# Side-chain substitutions in a minibinder against a bacterial cupin

A phenylalanine, set between an alanine and a proline in a loop, marks the binding site on the target, a bacterial Cupin 2 conserved barrel domain protein. Beside this loop lie strands bearing hydrophobic residues and histidines. The binder is a 65-residue minibinder.

Target sequence: MNGFAALLENGSIMSQGREISTADIEWTPAAFPGVQLKHLLKAVDTDGRFSIHLVRVRDGHEIGDHAHATQHELHQVIEGFGLCVLSDREIDYAPGSCAVMPQGARHRVVAQGGDLHLLATFVPALL

Starting binder sequence: MLGDFSDEEMEILIDILPPNLKEIMFAPNLSEEQEAYMQQFIRQILEKVKSGDDEALREMLYGQV

The two are predicted to dock like this:
């Protein structure tokens, strides 16, 4: 049985009267080594209200410390394990973990013991 | 390192990089791997500027998690 990340990578999105295969959405590099994103839903899909991105953090890598000045961010871990450092708190990430990164809150996300996949939702939209 | 970009390239980067990327680019204590990766990432941004691929450029500049 395929993992949920693989299902999302080969799934579909219905938006703006069109069906788009997520397999046709490119992985794009993030500003941190070992981190890539698929932009699944963007501002154009939601009238700017939210965006959703599939995030892959390669084993041994991390999304480095940062903050989003204008968005709340939701992390939903769909595969793998890791650690989120949110301000001064450590949050263990495992499949099913769900955490809010409040607007302006500094955070970093470390993959542990394999690749980490999460869905990142931004309110309002990031792109 | 930031010294690997021409004055013209630096003028472009200062003008177009959003605050979050400037913060990452200028972060203290970057490892050699992080600096090399960031240099390569910035080269790709500059390449998109030169080619006029505005959609790809926007995704690289603003699509950071």
């Amino acid at each position: 049985m395929n993992g949920f990340a693989a299902l999302l990578e080969n799934g579909s999105i219905m938006s703006q009267g069109r069906e788009i295969s997520t397999a046709d959405i490119e992985w794009t590099p993030a500003a941190f080594p070992g981190v890539q994103l698929k932009h699944l839903l963007k501002a154009v899909d939601t009238d700017g209200r939210f965006s959703i991105h599939l995030v892959r953090v390669r084993d041994g890598h991390e999304i480095g410390d940062h903050a989003h000045a204008t968005q709340h961010e939701l992390h939903q871990v769909i595969e793998g394990f890791g650690l989120c450092v949110l301000s001064d708190r450590e949050i263990d990430y495992a499949p099913g973990s769900c955490a809010v990164m409040p607007q302006g809150a500094r955070h970093r996300v470390v993959a542990q013991g394999g690749d980490l996949h999460l869905l990142a939702t931004f309110v309002p939209a990031l792109l | 390192m930031l010294g690997d970009f021409s004055d013209e390239e630096m003028e472009i980067l200062i003008d177009i990089l959003p605050p979050n990327l400037k913060e990452i680019m200028f972060a203290p204590n970057l490892s050699e791997e992080q600096e090399a990766y960031m240099q390569q990432f910035i080269r790709q941004i500059l390449e998109k500027v030169k080619s006029g691929d505005d959609e790809a450029l926007r995704e690289m500049l603003y699509g950071q998690v």

Nothing here is measured in a laboratory: every structure and outcome is computed. Each candidate is built from, and compared with, the best design so far, called the parent sequence.

In the starting model, binder I24, Y37, M38, F41 and Q64 gather around the target loop that carries F32. The binder's last residue, V65, lies against target L37, V55 and F122. Salt bridges join binder E23 to target R106, and binder E55 and E59 to target K42.

## 1. Positions 23 and 64

This candidate combines E to Q at position 23 with Q to N at position 64, and predicted binding suffers. In the second helix, binder E23 forms a salt bridge with target R106, which the neutral Q23 only grazes. In the C-terminal loop, binder N64 keeps the hydrogen bond to the backbone of target A31 and the contact with A30, but the shorter side chain no longer rests against A31.

Binder V65 also picks up target I63. Either the lost charge pair or the shorter reach could explain the decline, and neither substitution is kept.

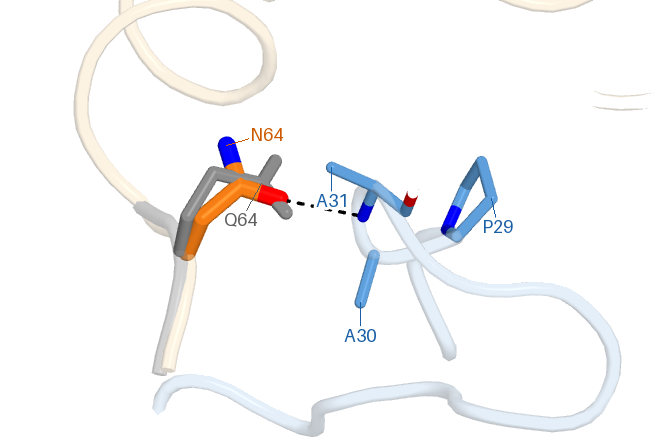
Q to N at position 64 near target P29, A30 and A31, with the old side chain in gray, the new one in orange and target residues in blue. In every panel, a dashed line is a polar contact in that particular model; the text goes by what most predictions agree on, which may be fewer bonds.

## 2. Position 15

Predicted binding strength for the variant with D to E at position 15 seems level with the parent sequence. Neither residue makes a lasting contact with the target from this spot in the first helix. The substitution preserves the charge and adds only a methylene group, which plausibly leaves the interface undisturbed. D15 stays.

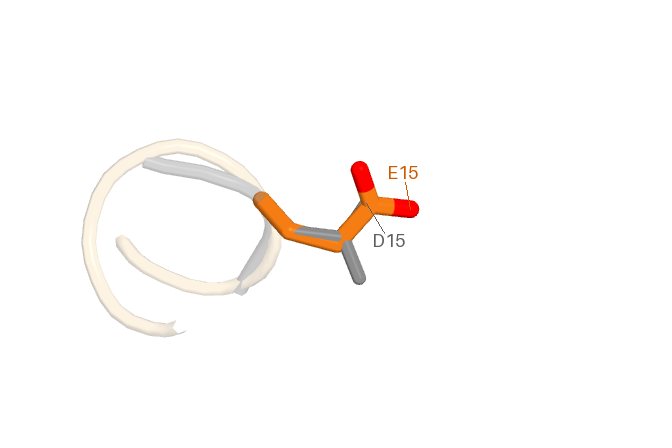
D to E at position 15, with no target residue near enough to be drawn.

## 3. Position 58

With R to Y at position 58, the binder matches the parent sequence in predicted binding. Binder R58, in the fourth helix, only brushes target L127, whereas tyrosine settles against it. An aromatic ring is a reasonable partner for leucine, but the closer contact brings no evident benefit, and R58 is retained.

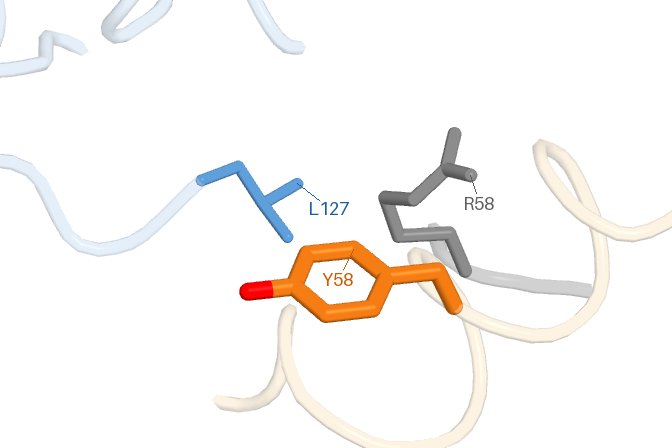
R to Y at position 58, beside target L127.

## 4. Position 29

For N to D at position 29, modelled binding is unaffected. This binder residue lies in the loop between the second and third helices and has no persistent target partner in either form. The new negative charge apparently has nothing across the interface to attract or repel. The parent sequence is unchanged.

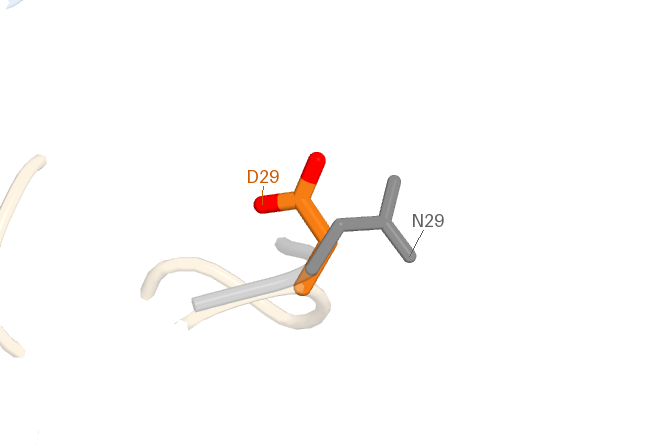
N to D at position 29, with no target residue within drawing range.

## 5. Position 24

The variant with I to T at position 24 is expected to bind about as strongly as the parent sequence. Binder I24, in the second helix, leans on the ring of target F32. The smaller, more polar threonine only skims target A31 and F32, while binder V65 gains a contact with target I63. Close hydrophobic contact from position 24 therefore appears dispensable, although the substitution offers no advantage and is not adopted.

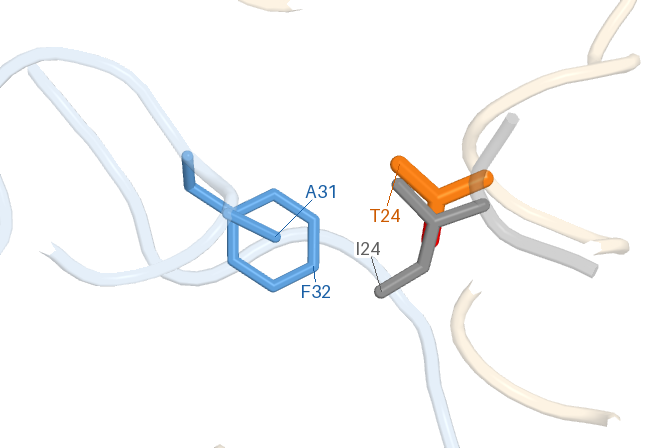
I to T at position 24, with target A31 and F32.

## 6. Position 65

With V to Y at position 65, the binder is predicted to underperform the parent sequence. The terminal valine fits against target L37, V55 and F122 on the strands, and its backbone forms a hydrogen bond to target H66. Tyrosine preserves that bond and the contacts with L37 and V55, but trades F122 for A120.

A likely reading is that this hydrophobic recess suits a compact, branched side chain better than a long ring tipped with a hydroxyl group. V65 stays.

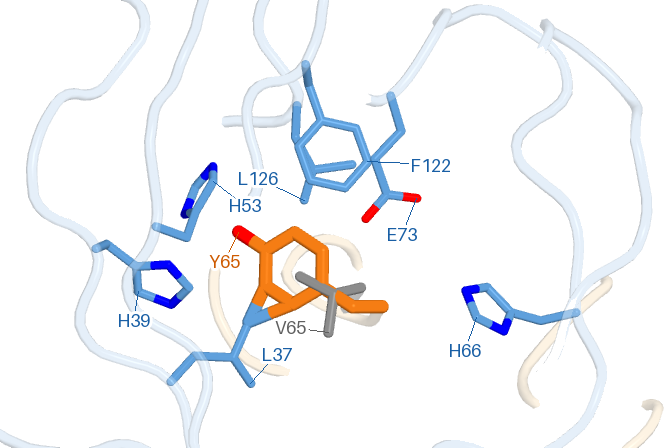
V to Y at position 65, among target L37, H39, H53, H66, E73, F122 and L126.

## 7. Positions 62 and 63

When Y to R at position 62 is paired with G to S at position 63, computed binding declines. At the end of the fourth helix, binder R62 lies more fully against target L126 and L127 than the tyrosine does. In the loop that follows, binder G63 lightly touches target L37, H39, L126 and L127. Serine keeps the first two, but exchanges the others for faint contacts with target T28 through A31.

Binder Q64 loses target A30, and the backbone of binder V65 gains a hydrogen bond to target H107. These shifts suggest a repositioned tail, perhaps because glycine allows backbone angles that serine disfavors. A charge beside two leucines could also be costly. The effects cannot be separated, and both substitutions are dropped.

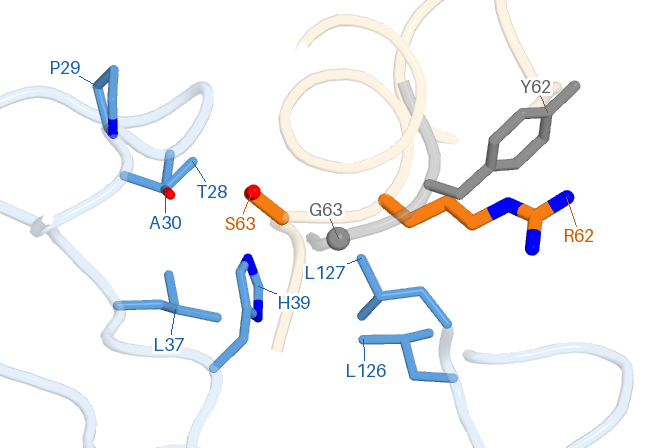
Y to R at position 62 and G to S at position 63, with target T28, P29, A30, L37, H39, L126 and L127.

## 8. Position 58

Predicted binding strength with R to F at position 58 appears equal to that of the parent sequence. Like tyrosine, phenylalanine turns a glancing contact with target L127 into a firm one, and binder V65 again reaches target I63. Since neither ring helps, extra hydrophobic contact from this position seems to add little. R58 remains.

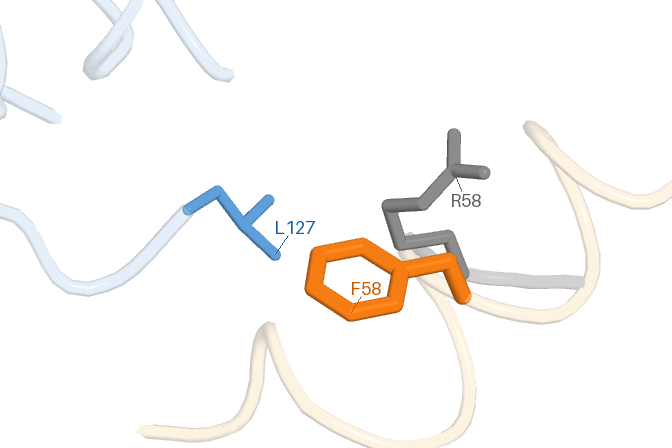
R to F at position 58, beside target L127.

## 9. Position 37

With Y to H at position 37, the binder outperforms the parent sequence in predicted binding. From the third helix, both rings form a hydrogen bond to the backbone of target A30 and lie against target A31, F32 and P33. The difference appears nearby, where binder E33 and Q34 now also rest against target P33.

Histidine offers a flat face and hydrogen bonding in a smaller side chain, which may let the helix sit closer to the loop. H37 is carried forward in the new parent sequence.

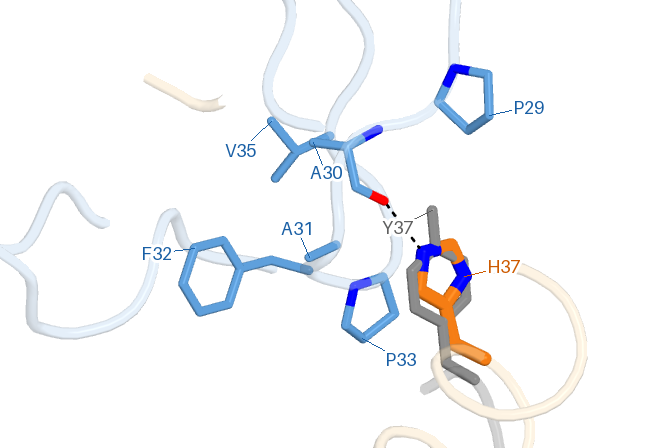
Y to H at position 37, with target P29, A30, A31, F32, P33 and V35.

## 10. Positions 21 and 59

For L to F at position 21 together with E to N at position 59, predicted binding weakens. In the second helix, binder F21 makes fuller contact with target A31 than leucine does. In the fourth, binder E59 lies against target H39 and L127 and forms a salt bridge with K42, but the shorter, neutral N59 retains only H39.

Elsewhere, binder I24 gains target H66, and binder Q64 shifts its contact from target A30 to A31. The losses at position 59 are a plausible cause, though the bulkier F21 may contribute. Neither substitution is kept.

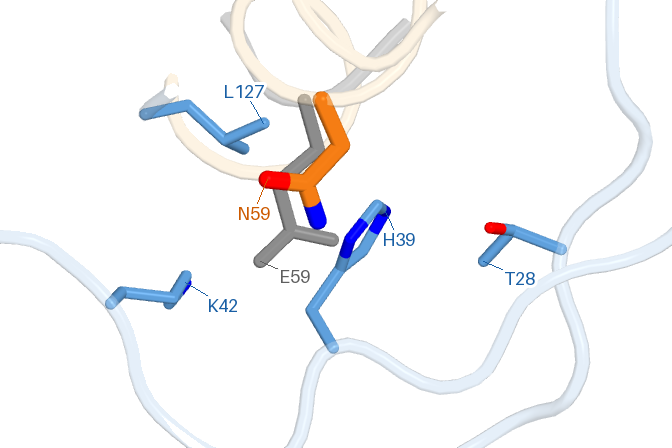
E to N at position 59, with target T28, H39, K42 and L127.

## 11. Positions 41 and 59

With F to K at position 41 and E to Q at position 59, predicted binding strength falls far below that of the parent sequence. Binder F41, in the third helix, covers target P29, A30 and A31. Lysine still reaches the alanines and forms a hydrogen bond to the backbone of P29, but it puts a flexible, charged chain on a largely nonpolar patch.

Binder Q59, like N59, keeps target H39 and loses K42 and L127, while binder V65 picks up target I63. The size of the drop suggests that the ring at position 41 matters, but that substitution is not tested alone. The candidate is discarded.

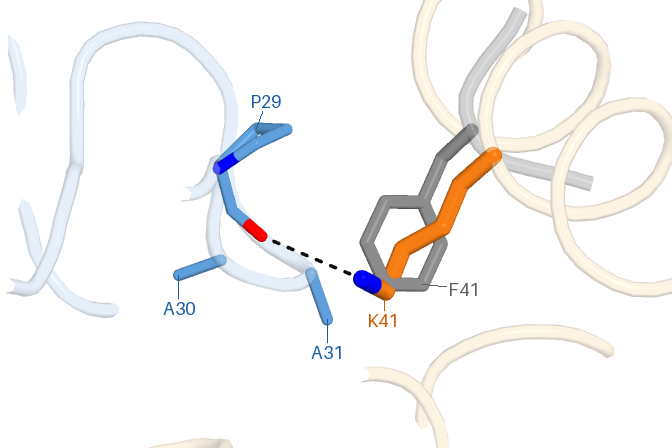
F to K at position 41, with target P29, A30 and A31.

## 12. Position 25

With M to L at position 25, the binder is predicted to surpass the parent sequence. Binder M25, in the second helix, has no consistent target contact, and leucine only just reaches target A31. Around it, binder Q64 gains contact with target A31 and V65 with target H53, while binder H37 loses target A31 and F41 loses target P29.

These exchanges do not clearly explain the gain. The less flexible leucine may help by steadying the binder's own packing. L25 joins H37 in the parent sequence.

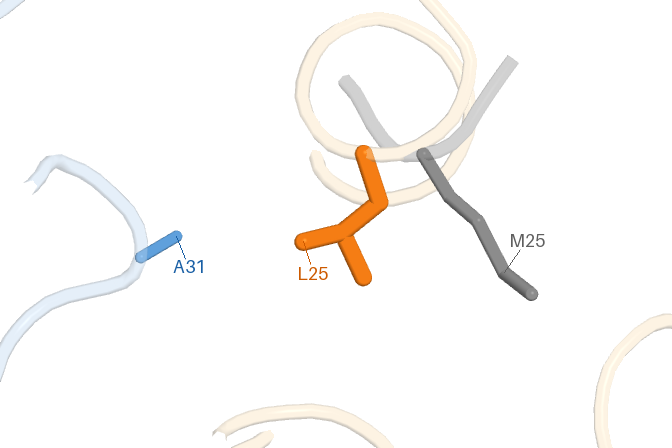
M to L at position 25, near target A31.

## 13. Position 38

On changing M to E at position 38, modelled binding suffers. In the parent sequence, binder M38 in the third helix lightly touches target A31, F32 and P33, whereas glutamate grazes only A31. Binder Q64 and V65 also lose their recently gained contacts with target A31 and H53, respectively.

A carboxylate beside this nonpolar loop probably gives up water without finding a partner charge, so even a lightly engaged position can be sensitive to chemistry. M38 is retained.

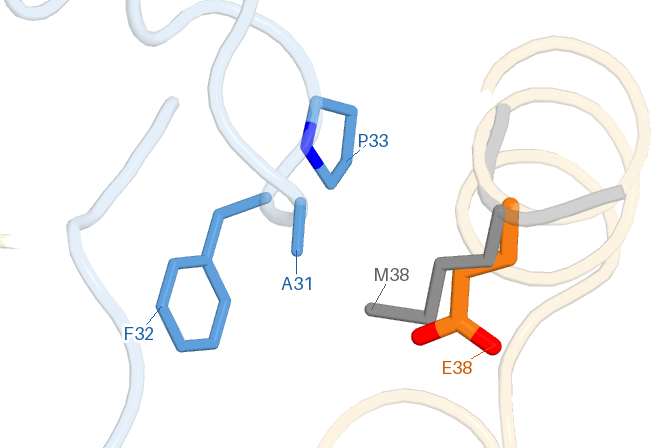
M to E at position 38, with target A31, F32 and P33.

## 14. Positions 20 and 40

Predicted binding strength for the variant with N to Q at position 20 and Q to E at position 40 seems higher than for the parent sequence. Binder N20, in the second helix, scarcely reaches target A67. Glutamine, longer by a methylene group, forms hydrogen bonds to the backbone of target A67 and to H68. Binder position 40, in the third helix, has no sustained target contact before or after.

The longer reach of Q20 is the more visible explanation, but an indirect contribution from E40 cannot be excluded. Both are carried forward.

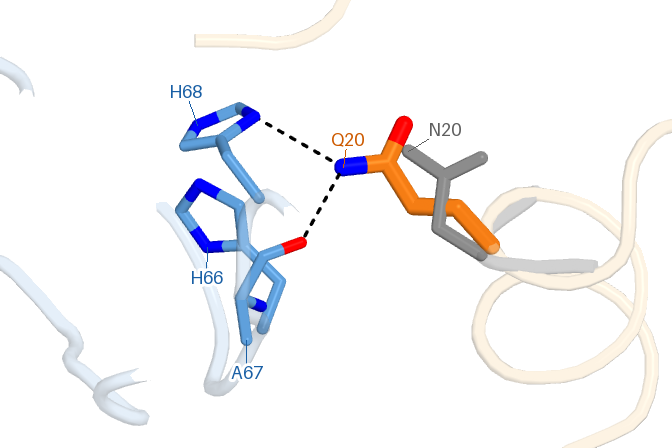
N to Q at position 20, with target H66, A67 and H68.

## 15. Position 59

With E to L at position 59, the binder is expected to match the parent sequence. Leucine gives up the salt bridge with target K42 but keeps the contacts with target H39 and L127. Binder R58 now lies near the like-charged target K42, and binder V65 loses target H53.

The salt bridge is thus not essential in this background. Glutamate and leucine both reach target L127, whereas asparagine and glutamine do not, which hints that this contact matters. The comparison is uncertain because each amide came with another substitution. E59 stays.

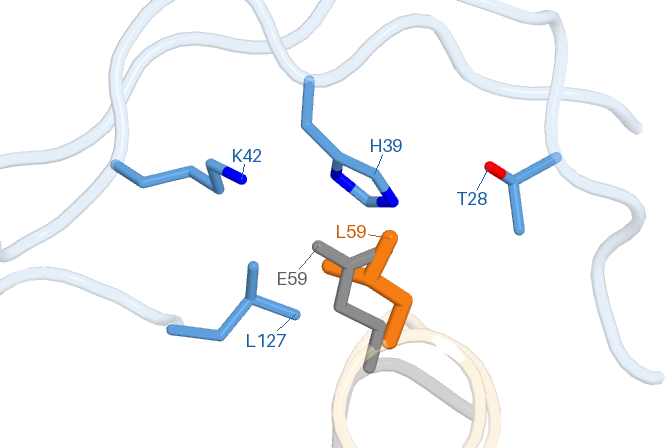
E to L at position 59, with target T28, H39, K42 and L127.

## 16. Position 21

For L to A at position 21, predicted binding is essentially unchanged. Binder L21 makes only marginal contact with target A31, and alanine has no regular target partner. Binder V65 again loses target H53 without evident cost. A large side chain seems unnecessary at position 21, but shrinking it gains nothing, and L21 is kept.

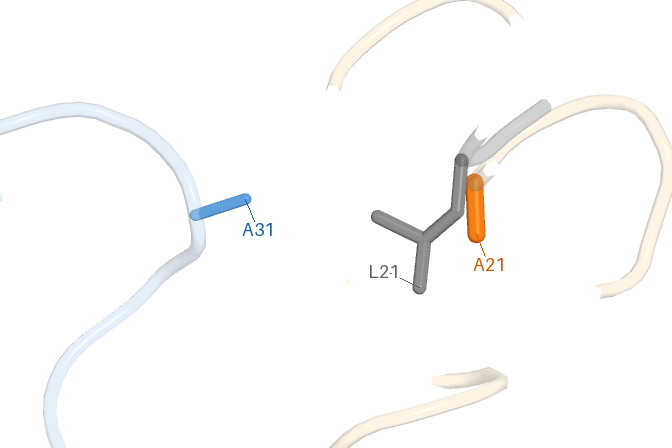
L to A at position 21, near target A31.

## The resulting design

The best design is candidate 14, which carries N to Q at position 20, M to L at position 25, Y to H at position 37 and Q to E at position 40. Its predicted binding is far better than that of the starting design, and its interface is modelled with confidence.

Final binder sequence: MLGDFSDEEMEILIDILPPQLKEILFAPNLSEEQEAHMQEFIRQILEKVKSGDDEALREMLYGQV

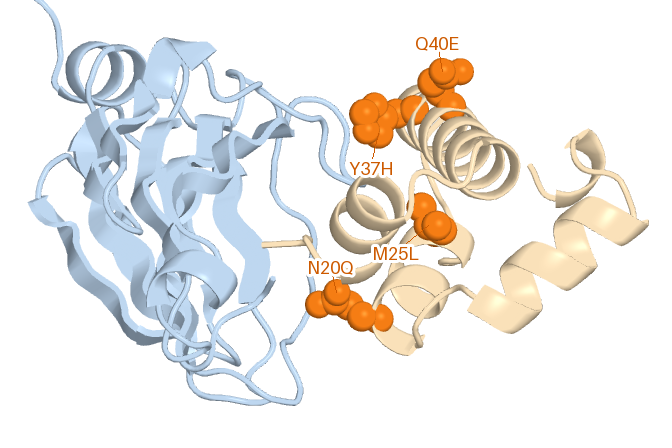
The whole final complex, with the target in pale blue, the binder in pale orange and the side chains that differ from the start as orange spheres.

## What the predictions favor

At the target loop from A30 to P33, the predictions favor mostly nonpolar cover with hydrogen bonds to the backbone. Histidine is preferred to tyrosine at binder position 37, and in the final model it bonds to the backbones of target A30 and F32. Around it, the favored binder residues are leucine at 25, methionine at 38 and, less certainly, phenylalanine at 41.

On the target's strands, compact valine at binder position 65 suits the recess formed by L37, H53, V55 and F122. Binder position 59 accepts glutamate or leucine, both of which span target H39 and L127. Glutamine at binder position 20, supported only together with E40, has the length to bond with target A67 and H68. Binder E33 and E55 pair with target H61 and K42, but their importance is untested.

The predictions argue against glutamate at binder position 38 and tyrosine at 65. Evidence from paired substitutions also counsels caution over lysine at 41, amides at 59, and changes to binder E23, Y62, G63 and Q64. Binder positions 15, 21, 24, 29 and 58 tolerate the single substitutions tried, with no predicted gain.